# Side-chain substitutions in a minibinder for a corrinoid adenosyltransferase

The starting design is a helical minibinder of 94 residues that lays its second and third helices against a corrinoid adenosyltransferase from an Ignavibacteria bacterium.

Target sequence: MKIYTKTGDTGTTVLFNGARVPKNSLRVSLYGTVDELNSVLLIALNFNPPQELASDIEKVCEELFTLGADFATPITDDLKKKIVRISESNVTDLEKKIDKYYEVLPKVNTFISTCATQFAAFINNARTICRRAERLAISVDENEKLSEASLKYLNRLSDYLFATMRYANYLADTQEKQVTFK

Starting design: MSKEKLIEKYEALIELLSRMIKKAKEEGNKLFYIMYRVMRSYAKKQLKSLKESDEDPEFFFFHMLVAFLFMFNFSEKNGITDFVEEFEKILESN

In silico complex, binder last:
Amino acid sequence: MKIYTKTGDTGTTVLFNGARVPKNSLRVSLYGTVDELNSVLLIALNFNPPQELASDIEKVCEELFTLGADFATPITDDLKKKIVRISESNVTDLEKKIDKYYEVLPKVNTFISTCATQFAAFINNARTICRRAERLAISVDENEKLSEASLKYLNRLSDYLFATMRYANYLADTQEKQVTFK
Amino acid sequence: MSKEKLIEKYEALIELLSRMIKKAKEEGNKLFYIMYRVMRSYAKKQLKSLKESDEDPEFFFFHMLVAFLFMFNFSEKNGITDFVEEFEKILESN
């Protein structure tokens, strides 16, 4: 079964349940955008973020495989059992990470650049891709229902990536001050 | 396809990823080391769920296909053909 590399001649792909759809369908575009987002996050990890951020982003990358599969799988009542899908706990875990980062950020935000490091720049790029995926997901949901938890996850992920960028810039600024004493 | 055959495919994939993790570490290829570790963690969770589930195995095979599409696109951009060929053989095996 070669269903993804073979068919430049038809412009079709296979979704779950055996249905063939055009490669340019909104659902195919949605999970392709999630794939792009995941790739950018993996590339960002090459810029040596602090270990806490690296570990948190690696978990997100793993969850993005689940999200991509979830978006590519049409929802029916039979599909909700024990298959691995994005859940409310995945959303809650993002919220906890956001709150953790904001606990250490200065209450007076006088000097934090959007892209102070290469890591933060790629996280900002990922945030723009995430917002595009959210818009695509809304359009897909209008025609074929998507999981509420998956839609909520995308929305919260955009907030998480913003918080991550701020936190990465904060840590880099704090580390620079420590290096001048050493 | 049967649950037992899909379990075999997941086990083969996890073994392949374990070898590629070791190779990437030895070569100092940080990007692929990270990617293979994330992929293996995902595959292990899918295999665990498959073993514990009464769901149609086709759902779990679709998750493997999504992972393959990611790997195919990522690896073509970065020139890793041997892994993609071995993964494709796992997908196609009877």

On binder helix 2, Leu31, Ile34, Met35, Val38, Met39 and Tyr42 cover a helical surface that includes target Leu42, Ile43, Leu45 and Phe65. Beside them, binder Arg37 and Lys45 form salt bridges with target Glu58 and Glu62. Helix 3 stretches from the target's Ile83 loop, across Ala69, to its N-terminal segment. All structures and effects on binding described here come from computation, not measurement.

Each trial alters the baseline, meaning the best design so far.

## Trial 1: E88H

Binder Glu88, on helix 4, only grazes target Tyr4. With histidine here, the design is expected to bind about as well as before. The new ring brushes target Ile3, apparently trading one marginal contact for another, and the baseline keeps glutamate.

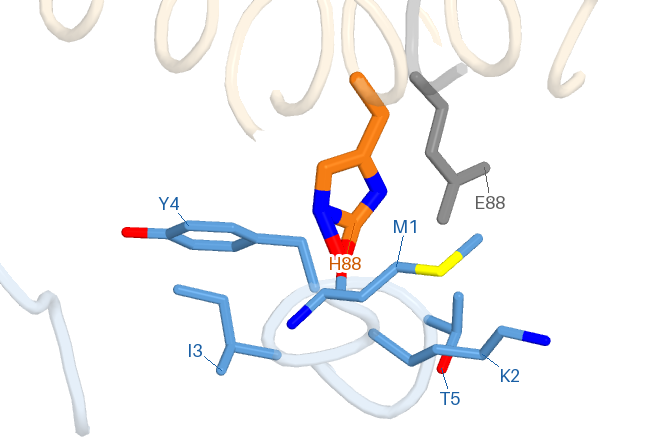
E88H beside target Met1 through Thr5, with the old side chain in gray, the new one in orange and target residues in blue. Only one of the repeated predictions is pictured each time, with dashes for its possible hydrogen bonds; the text follows the consensus of the predictions, so the two can differ.

## Trial 2: M35E

Glutamate replaces Met35 of binder helix 2, which rests on target Leu42. The variant is expected to be a weaker binder and is set aside. Glu35 still meets Leu42, but binder Phe70 loses its contacts with target Ser39 and Leu42. A charge is probably costly against this hydrophobic patch.

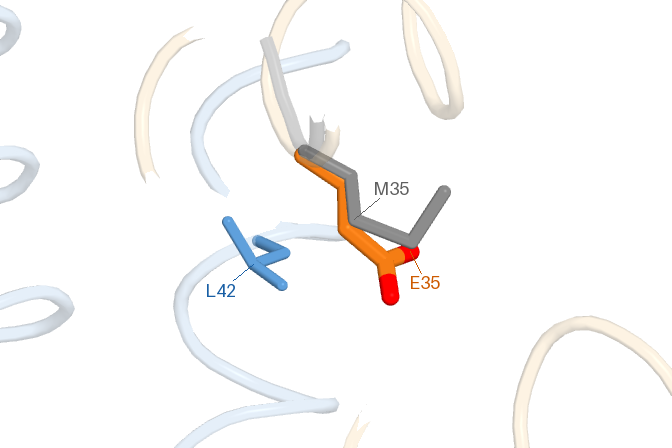
M35E next to target Leu42.

## Trial 3: F68Y

Phe68, on binder helix 3, lies against target Tyr4, and this substitution adds a hydroxyl to its ring. A weaker binder is expected, so phenylalanine stays. Tyr68 contacts target Ile3 instead, suggesting that accommodating the hydroxyl disrupts a useful aromatic pairing.

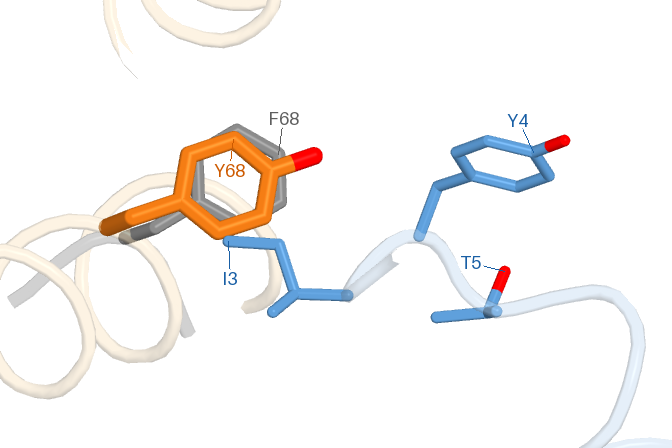
F68Y with target Ile3, Tyr4 and Thr5.

## Trial 4: F72Y

One turn along, the same change is made at binder Phe72, which touches target Thr5. Predicted binding is essentially unchanged, and the baseline stands. Tyr72 has no stable contact with the target, so the Thr5 contact probably contributes little.

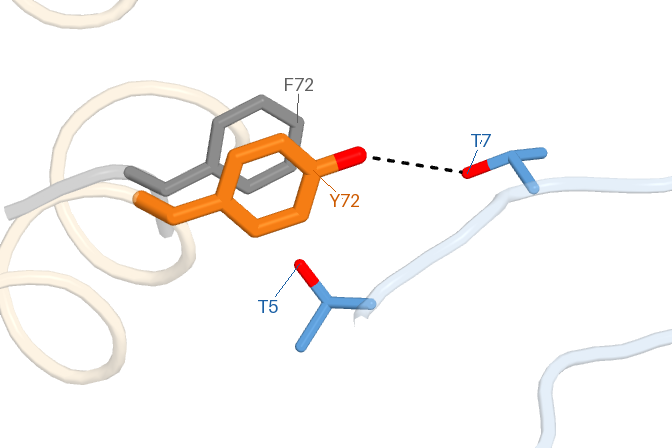
F72Y near target Thr5 and Thr7.

## Trial 5: I34F, F59H and L65Y

Binder Ile34, Phe59 and Leu65 sit against target Leu45, Ile83 and Ile3, respectively. Changed together to phenylalanine, histidine and tyrosine, they give what is expected to be a weaker binder, and none is kept.

Each new residue retains its partner, and His59 adds packing and a hydrogen bond to the backbone of target Lys82. Further contacts appear elsewhere, so the contacts alone do not explain the decline, and no single substitution can be blamed.

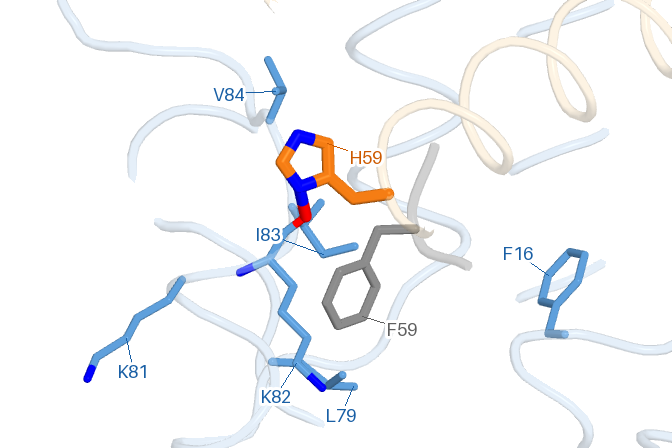
F59H with target Phe16, Leu79 and Lys81 through Val84.

## Trial 6: E92K

This substitution reverses the charge of binder Glu92, a helix 4 residue with no steady target partner. The variant is expected to be neither a stronger nor a weaker binder and is not adopted. Lys92 also finds no partner, which may be why the charge matters so little.

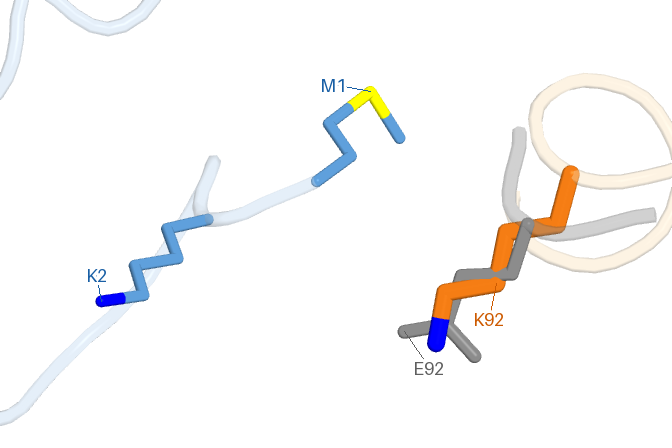
E92K near target Met1 and Lys2.

## Trial 7: H63A

His63, on binder helix 3, presses against target Ala69, and alanine cuts it back to a methyl group. The result is expected to be a stronger binder and becomes the baseline.

Ala63 makes no lasting target contact itself. However, binder Gln46 now reaches target Ile83, while binder Glu55 meets target Lys82 and hydrogen-bonds to the Ile83 backbone. Removing a bulky, polar ring may let this target loop settle against the binder.

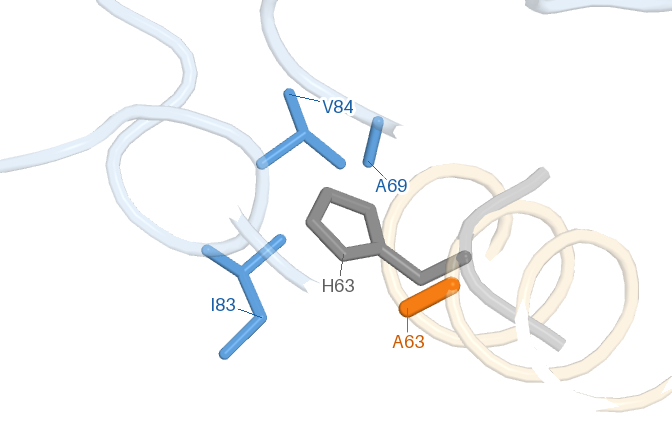
H63A with target Ala69, Ile83 and Val84.

## Trial 8: E58D

The binder's Glu58, on helix 3, lightly touches target Phe16. Aspartate keeps the charge but is one methylene shorter. This design is expected to be a much weaker binder, and glutamate is retained.

Asp58 has no stable partner, binder Gln46 and Glu55 lose their links to target Ile83, and binder Phe59 loses target Lys81. The penalty may reflect a shift along that loop more than the loss of the faint Phe16 contact.

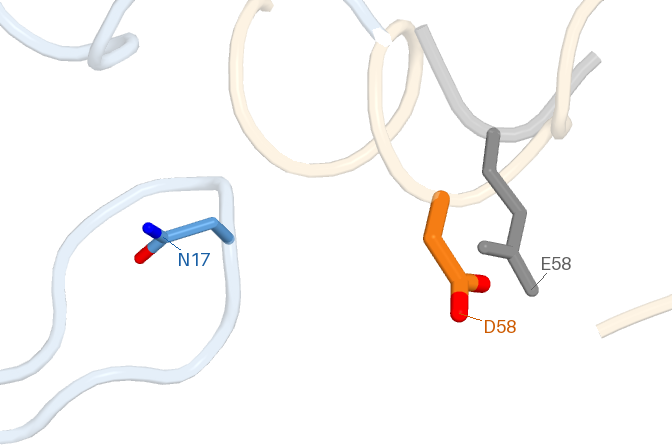
E58D near target Asn17.

## Trial 9: V66M

In the baseline, Val66 of binder helix 3 contacts target Tyr31 and Ala69. Methionine here is expected to make a stronger binder, and it is carried forward with H63A.

Met66 keeps both partners and adds target Gly68 and Ala72, although several binder contacts with target Ile83 disappear. Glycine and alanine leave room on a helix surface, which a long, flexible, nonpolar side chain plausibly fills better than valine.

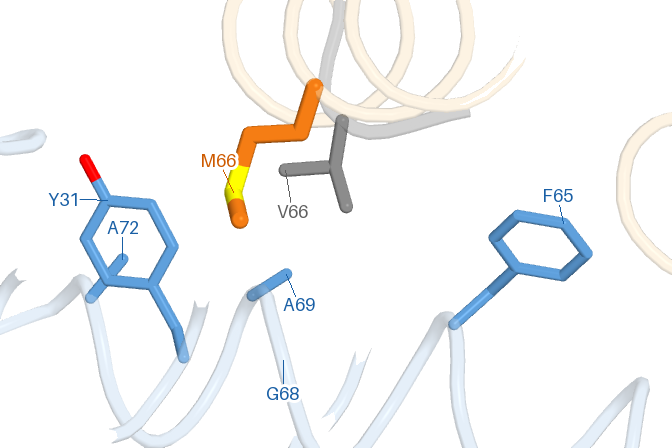
V66M among target Tyr31, Phe65, Gly68, Ala69 and Ala72.

## Trial 10: K45L, F59W and M66Y

Binder Lys45 forms a salt bridge with target Glu62, close to the like charge of target Lys59. Binder Phe59 touches target Phe16, Ala69, Ile83 and Val84, and Met66 occupies the site just described. With leucine, tryptophan and tyrosine in their places, the design is expected to be a weaker binder, so the baseline holds.

Leu45 gives up the salt bridge and meets target Val84, while Trp59 shifts to target Thr73, Lys82 and Ile83. Tyr66 hydrogen-bonds to target Asp35, but neither it nor binder Phe62 holds target Ala72. The lost charge pair or either larger ring could be responsible.

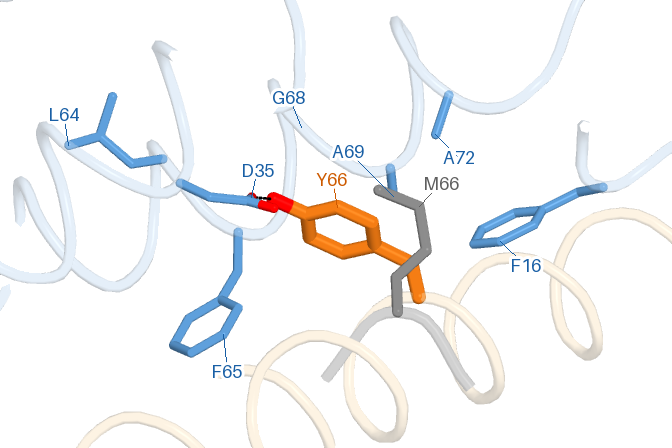
M66Y with target residues including Phe16, Asp35, Phe65, Gly68 and Ala69.

## Trial 11: M35A, E55L and S93A

Binder Met35 rests on target Leu42. Of the two binder loop residues, Glu55 lies against target Lys82 and Ile83, and Ser93 has no steady partner. Alanine, leucine and alanine at these positions are expected to yield a stronger binder, and all three enter the baseline.

Ala35 scarcely reaches target Leu42, but binder Phe74 now contacts it. Leu55 keeps both partners and may suit their hydrocarbon portions better than glutamate. Binder Leu69 also gains target Tyr4, and binder Glu88 forms a salt bridge with target Lys2. The credit cannot be divided among the substitutions.

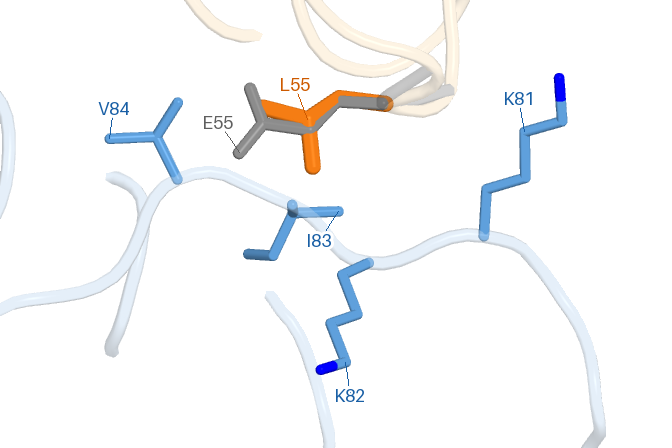
E55L beside target Lys81 through Val84.

## Trial 12: S53T, E58D and L69N

Binder Ser53 is a loop residue without a stable target contact, whereas binder Glu58 and Leu69 lean on target Phe16 and Tyr4. Substituting threonine, aspartate and asparagine leaves expected binding about the same, and the set is not kept.

Thr53 and Asn69 have no steady partners, and the salt bridge to target Lys2 is lost. Asp58 contacts target Phe16 this time. The contrast with trial 8 suggests that the effect of E58D depends on the surrounding sequence.

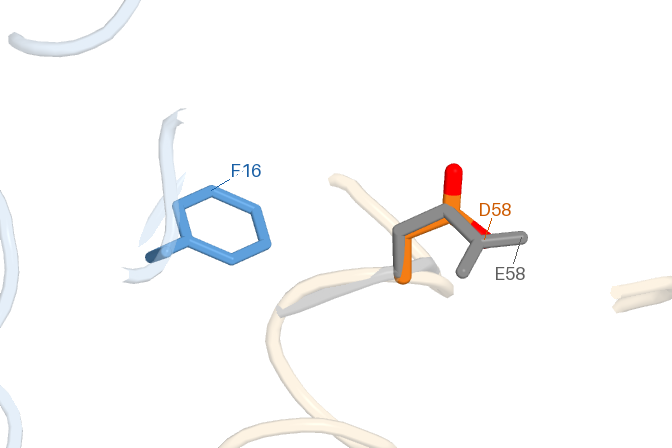
E58D next to target Phe16.

## Trial 13: K30Q

Glutamine replaces Lys30 of binder helix 2, which hydrogen-bonds to target Asn48. A comparable binder is expected, and lysine remains. Gln30 preserves that bond and adds others to the side chain and backbone of target Asn46. Such bonds may gain little because they replace bonds to water.

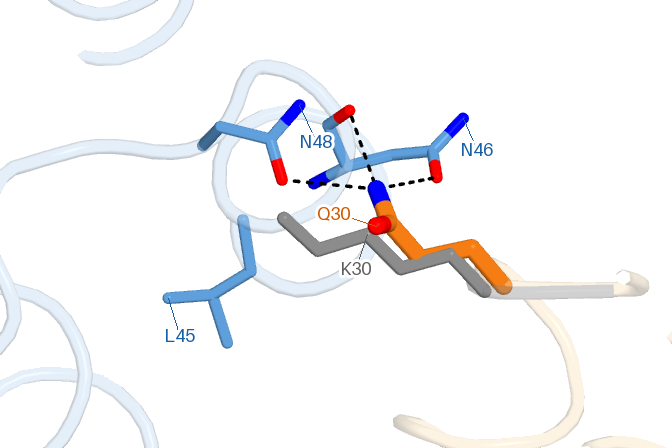
K30Q with target Leu45, Asn46 and Asn48.

## Trial 14: F70N

Phe70, on binder helix 3, spans target Asp35, Asn38, Ser39, Leu42 and Phe65. The asparagine variant is expected to be a weaker binder and is dropped. Asn70 hydrogen-bonds to Asp35 and still touches Phe65, but misses the other three target residues. One polar bond apparently cannot replace the ring's broad packing.

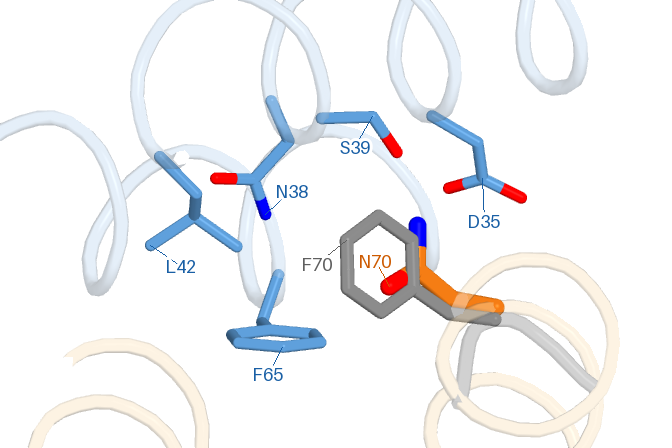
F70N among target Asp35, Asn38, Ser39, Leu42 and Phe65.

## Trial 15: M39K

Met39 of binder helix 2 lies on target Phe65, and lysine offers similar length with a charged tip. The expectation is a far weaker binder, so methionine stays. The complex cannot be modelled reliably, leaving the new contacts unknown. Burying a charge against the aromatic ring is a likely cause.

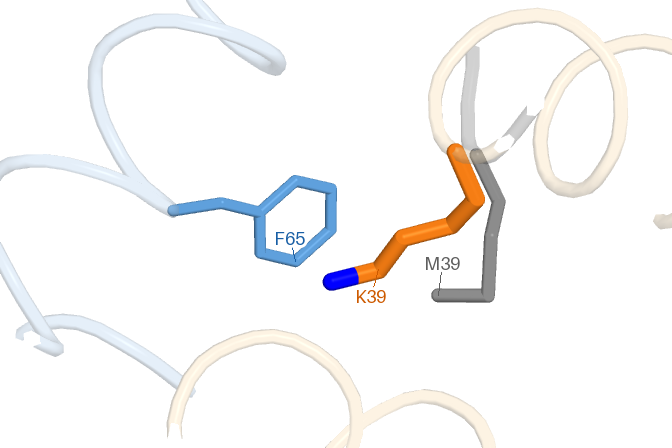
M39K next to target Phe65.

## M35A, E55L, H63A, V66M and S93A together

The best design is the baseline from trial 11. Its interface is modelled with confidence, and it is expected to be a much stronger binder than the starting design.

Final design: MSKEKLIEKYEALIELLSRMIKKAKEEGNKLFYIAYRVMRSYAKKQLKSLKESDLDPEFFFFAMLMAFLFMFNFSEKNGITDFVEEFEKILEAN

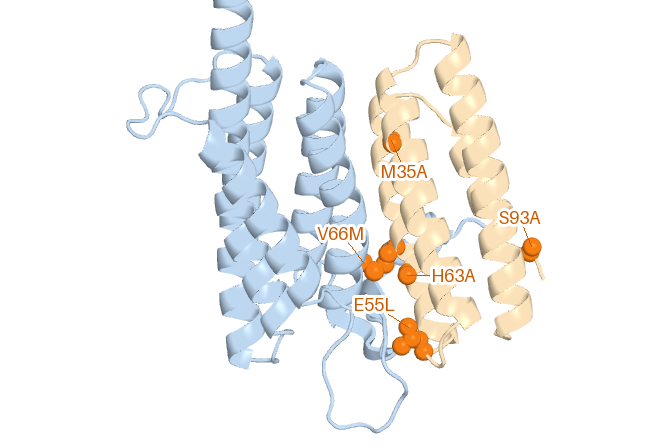
The whole final complex, with the target in pale blue, the binder in pale orange and side chains that differ from the start as orange spheres.

The predictions favor a nonpolar center over target Leu42 and Phe65, supplied by binder Val38, Met39, Phe70 and Phe74. On helix 3, they prefer small alanine at 63, flexible methionine at 66 and phenylalanine at 68, facing target Tyr4. Binder Leu55 and Phe59 cover the target's Ile83 loop, while binder Arg37 and Lys45 pair with target glutamates, although none of these four is tested alone.

Binder positions 30, 72, 88 and 92 tolerate the substitutions tried, without predicted gain. The changes to avoid, by these predictions, are a charge at 35 or 39, a hydroxyl on the ring at 68, and a small polar side chain in place of the ring at 70.